Self-study: single swaps in a small binder for a metallopeptidase family protein

The target is a metallopeptidase family protein from Opitutaceae, possibly one domain of it.

Target sequence: MTLNDLRKIAAAEISATIAELSPPLRPHAERIPVLCHDHPSPEILGAEFEPDILGLFVGPAHGDSIGDEVGPPTQILLFLSNLWDYAEHDRETFLDEVHITYLHELGHYFGWDEDDLAERDLD

Starting binder, 88 residues: QLRLGGLSPEQARELLEQFEAAREALESGDPEALRAYYELLRSTGEEYPDLAEPVEIQAAALAQAEDPADVVNHPVDAALREYLREQQ

The structures described here are models, and each effect on binding comes from a calculated interface score, not from a laboratory measurement.

The starting binder is the first incumbent. Asn73 sits in the loop between its third and fourth helices. What happens with leucine in place of Asn73, a polar side chain exchanged for a greasy one?

Prediction: this swap is predicted to be harmful, so the starting binder remains the incumbent. The Asn73 side chain hydrogen-bonds to the backbone of the target's Ile32 and Val34 and lies against Pro33 and Val34. Leu73 rests on the target's Ile18 and Val34 instead, with a backbone-to-backbone hydrogen bond to Val34. A likely reason is that leucine's side chain cannot hydrogen-bond, so the polar backbone nearby loses its partner.

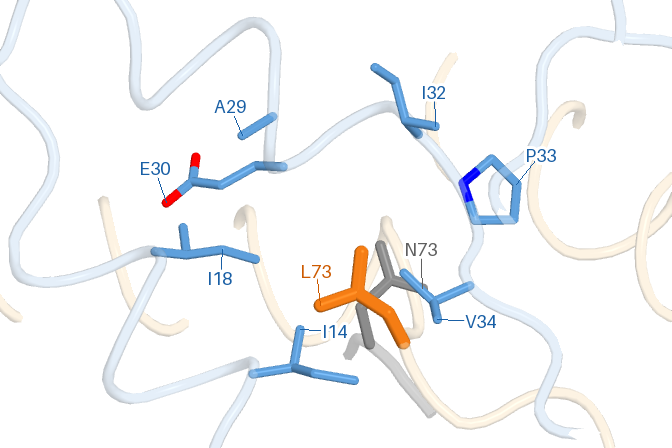
Leucine in place of Asn73, with the old side chain gray, the new one orange and the target's Ile14, Ile18, Ala29, Glu30, Ile32, Pro33 and Val34 blue. Each close-up shows one of several predicted models, with close polar atoms joined by dashes; the text counts only contacts that most of the models share.

Val71 lies in the same loop. What does aspartate in place of Val71 do, putting a negative charge where a small hydrophobic side chain was?

Prediction: very harmful, by the model's estimate, and the incumbent is unchanged. Val71 makes only light contact with the target's Val34 and Leu35. With Asp71 the modelling no longer settles on a trustworthy arrangement, so there are no new contacts to read. Perhaps a charge is poorly suited to a spot beside two hydrophobic residues.

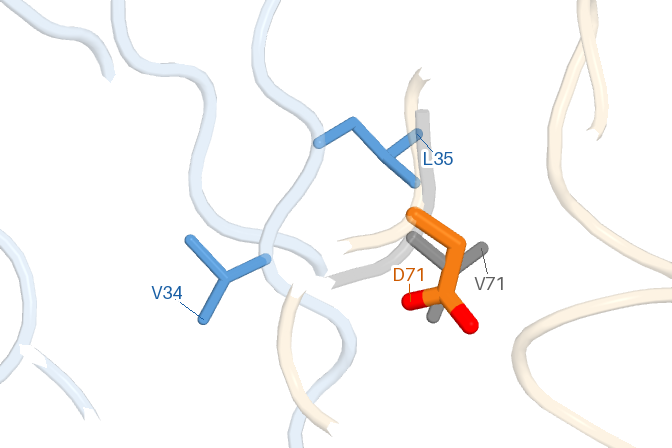
Aspartate in place of Val71, shown with the target's Val34 and Leu35.

Gln64 is near the end of the binder's third helix. How does the design fare with threonine in place of Gln64, a shorter side chain that has a hydroxyl but no amide?

Prediction: the swap is predicted to be harmful, and the starting binder stays in place. Gln64 lies against the target's Pro73. Thr64 loses that contact and only grazes Leu35 and Gln75. Some contacts appear elsewhere, including a salt bridge from the binder's Arg85 to the target's Glu30, but they do not make up the difference. The shorter side chain, lacking an amide, may simply offer less to this part of the target.

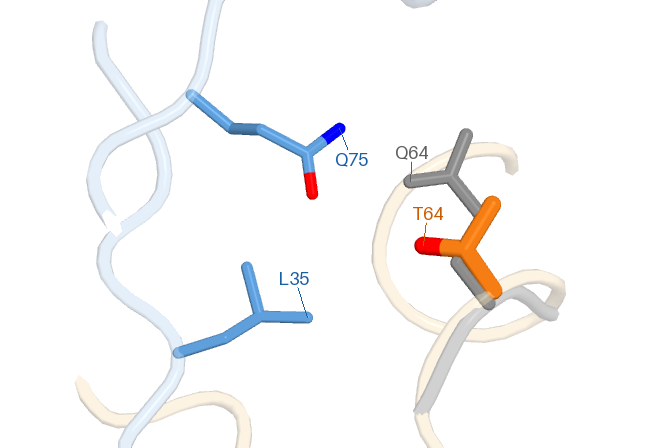
Threonine in place of Gln64, with the old binder laid onto the new pose and the target's Leu35 and Gln75 drawn.

Ala69 is in the loop, just before Asp70. What is the effect of serine in place of Ala69, which adds a single hydroxyl?

Prediction: harmful is the expected result, and the incumbent does not change. Ala69 has slight contact with the target's Arg7. Ser69 sits more closely against Arg7, and its backbone gains a hydrogen bond to that residue. On contacts alone this looks like a gain, so the contacts do not explain the poorer result.

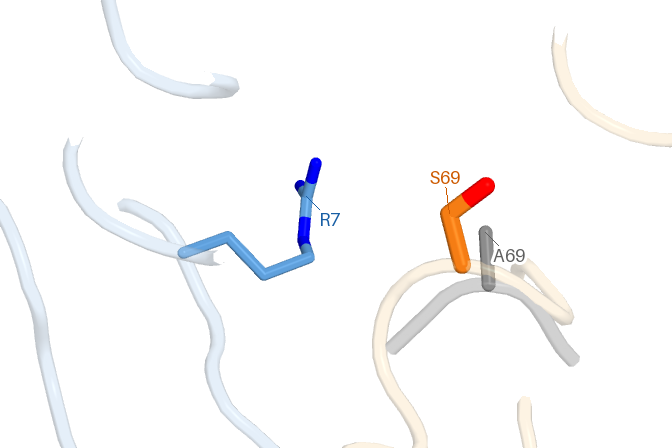
Serine in place of Ala69, shown with the target's Arg7.

Ala65 is at the start of the loop, right after the third helix. What follows from isoleucine in place of Ala65, a much bulkier hydrophobic side chain?

Prediction: this variant is predicted to be very harmful, leaving the starting binder as the incumbent. Ala65 is only lightly in touch with the target's Leu35. Once Ile65 is there, the model cannot place the binder with confidence. Crowding by the larger side chain is a possible cause.

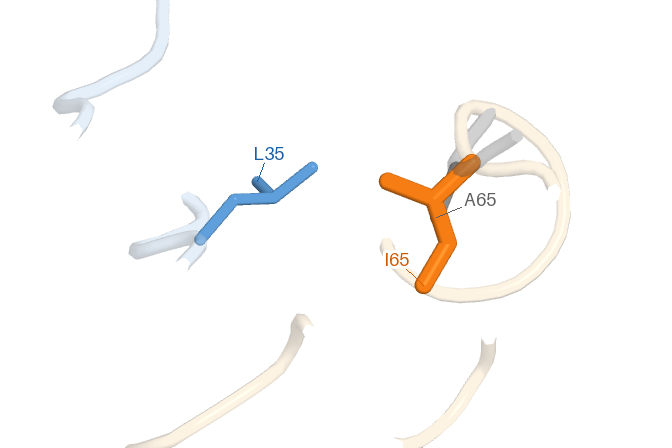
Isoleucine in place of Ala65, with the variant laid onto the earlier design's pose and the target's Leu35 drawn.

Val72 lies in the middle of the loop. What does isoleucine in place of Val72 change, given that it is also hydrophobic but one carbon larger?

Prediction: very helpful, according to the model, so Ile72 is carried forward in a new incumbent. Val72 touches the target's Arg7, Ala11, Val34 and Cys36. Ile72 keeps Ala11 and Val34, adds Ile14, and retains the backbone-to-backbone hydrogen bond with Val34. The whole pose shifts, and a salt bridge between the binder's Glu53 and the target's Arg31 is lost. The extra carbon may fill a hydrophobic site better, though the shift makes it hard to assign the gain to one contact.

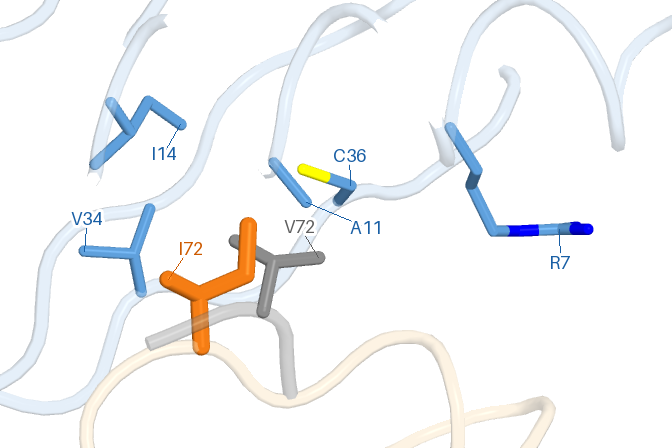
Isoleucine in place of Val72, shown with the target's Arg7, Ala11, Ile14, Val34 and Cys36.

The incumbent now has Ile72, with Asn73 beside it. What happens with histidine in place of Asn73, a larger side chain that is both aromatic and polar?

Prediction: the swap is predicted to be helpful, and the incumbent now carries Ile72 and His73. In the shifted pose, the Asn73 side chain hydrogen-bonds to the backbone of the target's Ala29 and Ile32 and rests on Glu30. His73 reaches Ile14, Ile18 and Val34, hydrogen-bonds through its side chain to the backbone of Glu30, and pairs backbone to backbone with Val34. The pose moves again, and the binder's Asp67 gains a salt bridge with the target's Arg7. Histidine may suit the site because it can meet hydrophobic and polar neighbors at once.

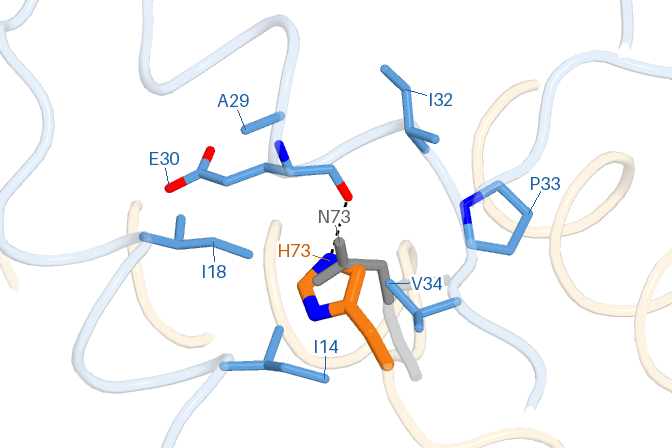
Histidine in place of Asn73, shown with the target's Ile14, Ile18, Ala29, Glu30, Ile32, Pro33 and Val34.

Asp70 is a loop residue. What does glutamate in place of Asp70 do, keeping the charge but lengthening the side chain?

Prediction: very harmful is the expected outcome, so the incumbent keeps Asp70. Asp70 forms a salt bridge with the target's Arg7, rests on Cys36 and shares a backbone-to-backbone hydrogen bond with Cys36. Glu70 keeps only that backbone bond. The charge is the same, so the added length is the probable reason the salt bridge is lost.

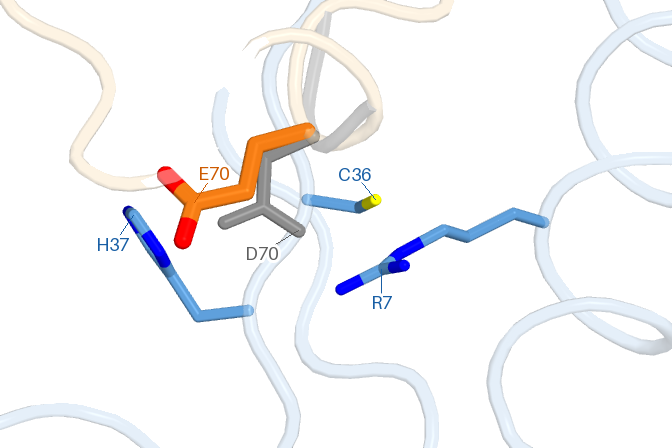
Glutamate in place of Asp70, shown with the target's Arg7, Cys36 and His37.

Glu27 is in the first helix, away from the loop. How does tryptophan in place of Glu27 compare, a large aromatic side chain instead of a negative one?

Prediction: this swap is predicted to be harmful, and the incumbent stands. Glu27 forms a salt bridge with the target's Lys8. Trp27 has no lasting contact with the target, and the binder's Val71 also loses its touch with Leu35. Tryptophan has no negative charge to offer the lysine, which may account for the loss.

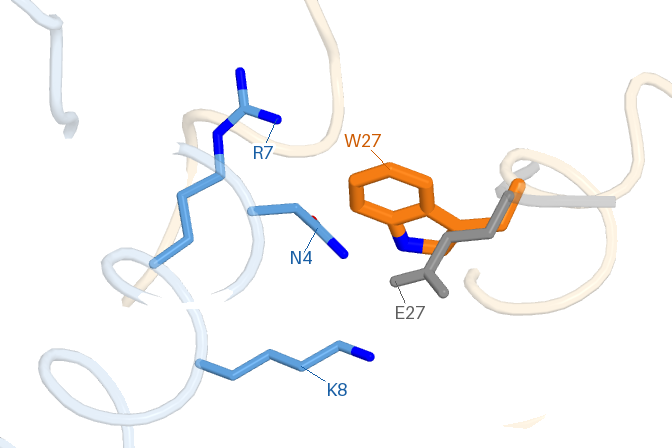
Tryptophan in place of Glu27, shown with the target's Asn4, Arg7 and Lys8.

Ile57 is in the third helix. What is the result of arginine in place of Ile57, a long, positively charged side chain replacing a hydrophobic one?

Prediction: helpful, by the model's reckoning. The new incumbent carries Ile72, His73 and Arg57. Ile57 lies against the target's Pro33. Arg57 keeps that contact, adds Thr74, and hydrogen-bonds through its side chain to the backbone of Arg31. Its length and polarity plausibly let it do both jobs, resting on the proline and bonding to the backbone.

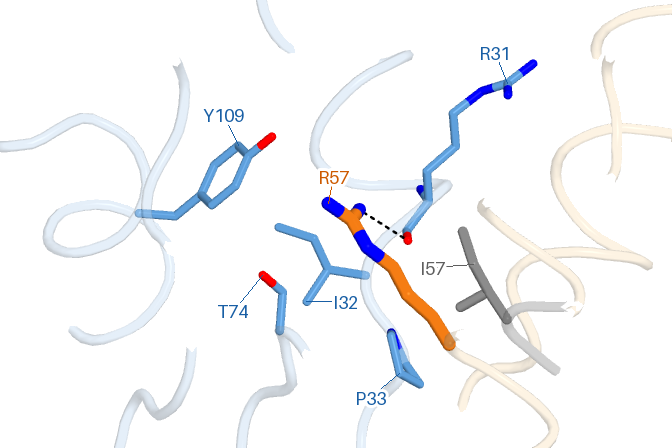
Arginine in place of Ile57, shown with the target's Arg31, Ile32, Pro33, Thr74 and Tyr109.

Gln64 comes up again, now in the updated incumbent. What does asparagine in place of Gln64 do, one carbon shorter but with the same amide group?

Prediction: the swap is predicted to be harmless, with almost no change, and the incumbent keeps Gln64. In this pose Gln64 hydrogen-bonds to the target's Gln75, and Asn64 does the same. The shared amide is a reasonable explanation for the similar result.

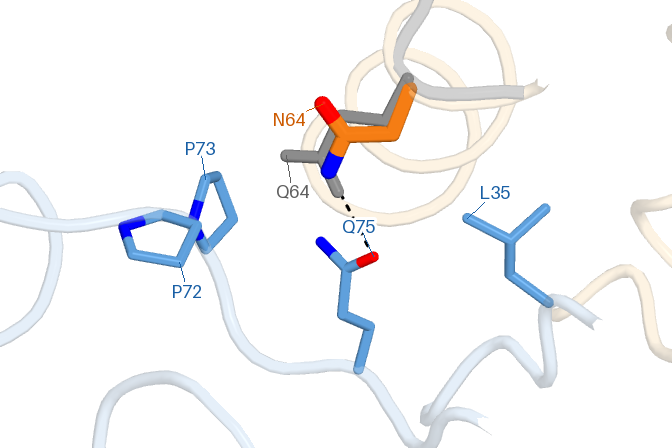
Asparagine in place of Gln64, shown with the target's Leu35, Pro72, Pro73 and Gln75.

Ala78 is in the fourth helix. What happens with proline in place of Ala78, whose ring restricts the backbone?

Prediction: very harmful, as modelled, and the incumbent is retained. Ala78 rests against the target's Glu30. With Pro78 no reliable placement of the binder emerges. Proline's rigid ring often fits poorly within a helix, so a disturbed helix is one possible cause.

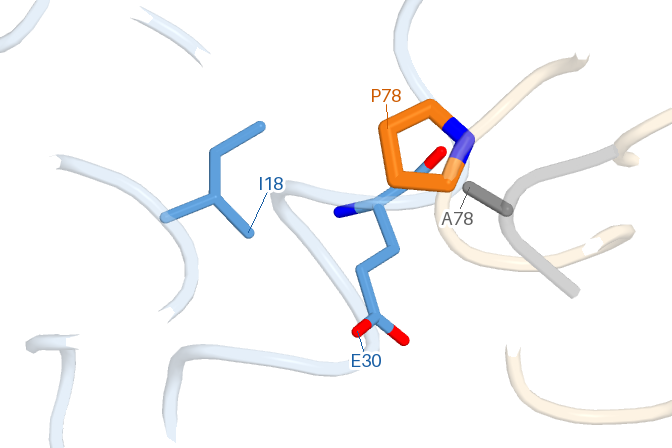
Proline in place of Ala78, with the variant laid onto the earlier design's pose and the target's Ile18 and Glu30 drawn.

Glu82 is one turn further along the fourth helix. What is the effect of aspartate in place of Glu82, the same charge on a shorter side chain?

Prediction: this variant is predicted to be harmless, and the incumbent holds its place. Both Glu82 and Asp82 lie against the target's Glu30, which has the same negative charge. The swap leaves that unfavorable pairing as it was, which may be why so little changes.

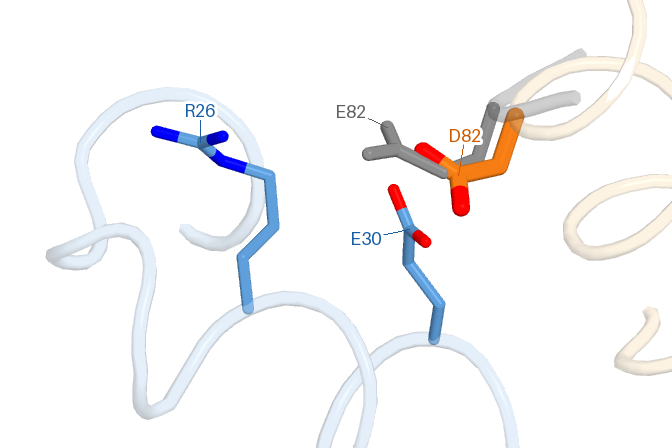
Aspartate in place of Glu82, shown with the target's Arg26 and Glu30.

Arg57 is now part of the incumbent. What does serine in place of Arg57 do, a small polar side chain for a long charged one?

Prediction: the swap is predicted to be harmful, so Arg57 stays. Arg57 hydrogen-bonds to the backbone of the target's Arg31 and rests on Pro33 and Thr74. Ser57 keeps only Pro33. Elsewhere, Ile72 loses Ala10 and His73 loses Ile14. Serine is probably too short to replace what arginine provides.

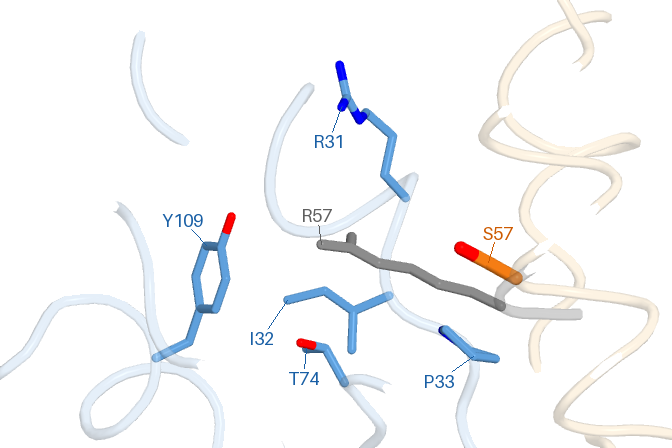
Serine in place of Arg57, shown with the target's Arg31, Ile32, Pro33, Thr74 and Tyr109.

Ala65 is next, at the start of the loop. How does the incumbent respond to tyrosine in place of Ala65, a large aromatic side chain with a hydroxyl?

Prediction: very harmful, the model suggests, and Ala65 remains. Ala65 has only light contact with the target's Leu35. Tyr65 rests on Leu35 and His37 and hydrogen-bonds to His37 and Gln75. Despite these added contacts, the variant falls well behind. Its bulk may impose a cost that the contacts do not show.

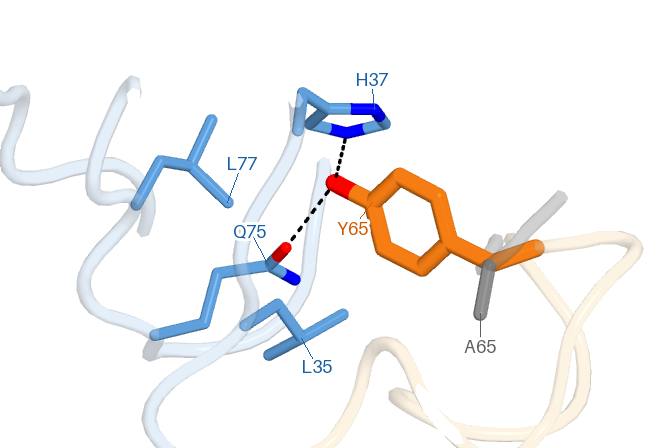
Tyrosine in place of Ala65, shown with the target's Leu35, His37, Gln75 and Leu77.

Ala79 is in the fourth helix, beside Ala78. What follows from glycine in place of Ala79, which removes the side chain altogether?

Prediction: harmless is the expected result, with the incumbent unchanged. Ala79 has slight contact with the target's Arg31, and Gly79 has none that lasts. Meanwhile the binder's Glu53 forms a salt bridge with Arg31, and Pro54 comes to rest on it. So little contact was at stake that a small effect seems reasonable.

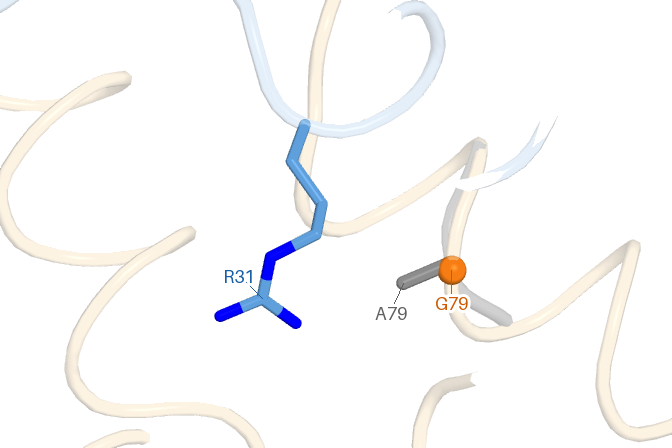
Glycine in place of Ala79, shown with the target's Arg31.

Ala61 is in the third helix, one turn after Arg57. What does leucine in place of Ala61 do, a larger side chain that is still hydrophobic?

Prediction: this swap is predicted to be very harmful, and the incumbent keeps Ala61. Both Ala61 and Leu61 lie against the target's Pro33, but with leucine the pose shifts. Arg57 loses its contacts with Arg31, Pro33 and Thr74, and forms a salt bridge with Glu30 instead. Leucine's extra bulk may push the helix out of a close fit.

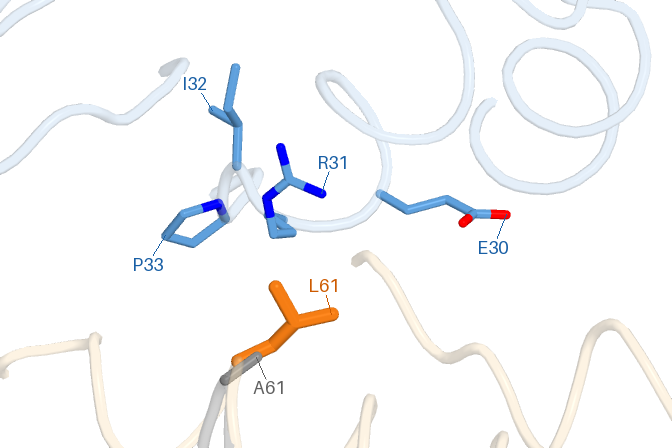
Leucine in place of Ala61, with the old binder laid onto the new pose and the target's Glu30, Arg31, Ile32 and Pro33 drawn.

Position 57 returns once more. What happens with glutamine in place of Arg57, fairly long and polar but uncharged?

Prediction: very harmful, in the model's estimate, so Arg57 is kept. Gln57 still hydrogen-bonds to the backbone of the target's Arg31, but it rests on Arg31 rather than on Pro33 and Thr74. Its shorter reach and missing charge may both matter. The contacts do not explain why it fares worse than serine.

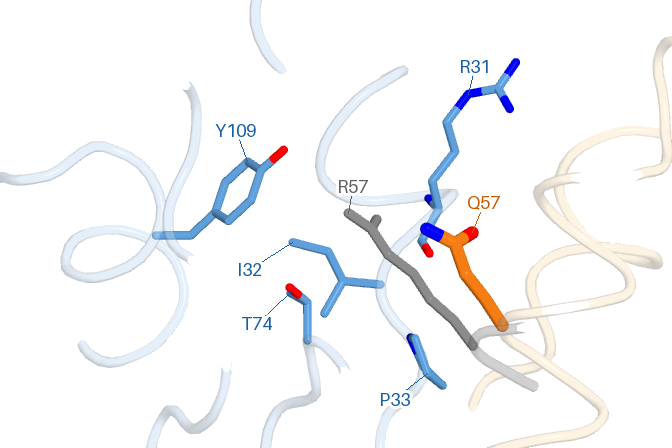
Glutamine in place of Arg57, shown with the target's Arg31, Ile32, Pro33, Thr74 and Tyr109.

The overall best is therefore the starting binder with three swaps: arginine in place of Ile57, isoleucine in place of Val72 and histidine in place of Asn73. It is predicted to bind far better than the starting design, and its modelled interface is confident.

Final binder: QLRLGGLSPEQARELLEQFEAAREALESGDPEALRAYYELLRSTGEEYPDLAEPVERQAAALAQAEDPADVIHHPVDAALREYLREQQ

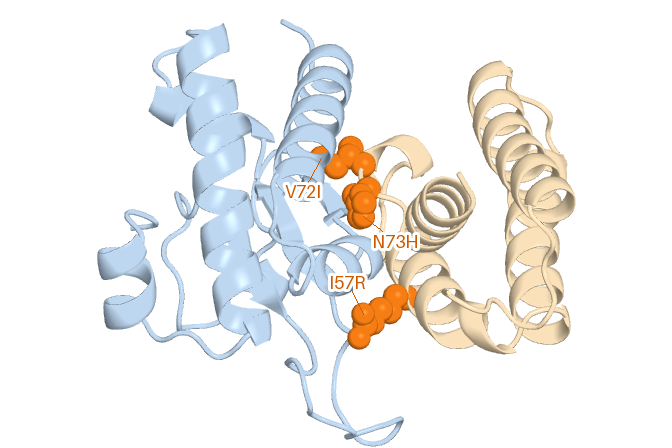
The whole final complex, with the target pale blue, the binder pale orange and the side chains that differ from the start as orange spheres.

What does this target want from a binder? The predictions favor a loop, residues 69 to 73, laid along the target's Val34 to Cys36 strand. Position 72 wants a hydrophobic side chain, with isoleucine favored over valine, against Ala10, Ala11 and Val34. Position 73 wants a side chain that can hydrogen-bond: histidine is favored over asparagine, and leucine fares worse than asparagine. Position 70 wants aspartate, whose salt bridge with Arg7 is lost with the longer glutamate.

On the third helix, position 57 favors arginine over isoleucine, serine and glutamine, since it combines contact with Pro33 and Thr74 with a hydrogen bond to the Arg31 backbone. Position 64 appears to want an amide, from glutamine or asparagine, rather than threonine.

The predictions also favor keeping alanine at 61 and 65, where every larger side chain tried was very harmful, and avoiding a negative charge at 71 or a proline at 78. Glutamate is favored over tryptophan at 27, near Lys8. Alanine is favored over serine at 69, for reasons the contacts leave open. Positions 79 and 82 tolerate the small changes tried, but a negative side chain at 82 faces the target's own Glu30, so it is not clearly an asset.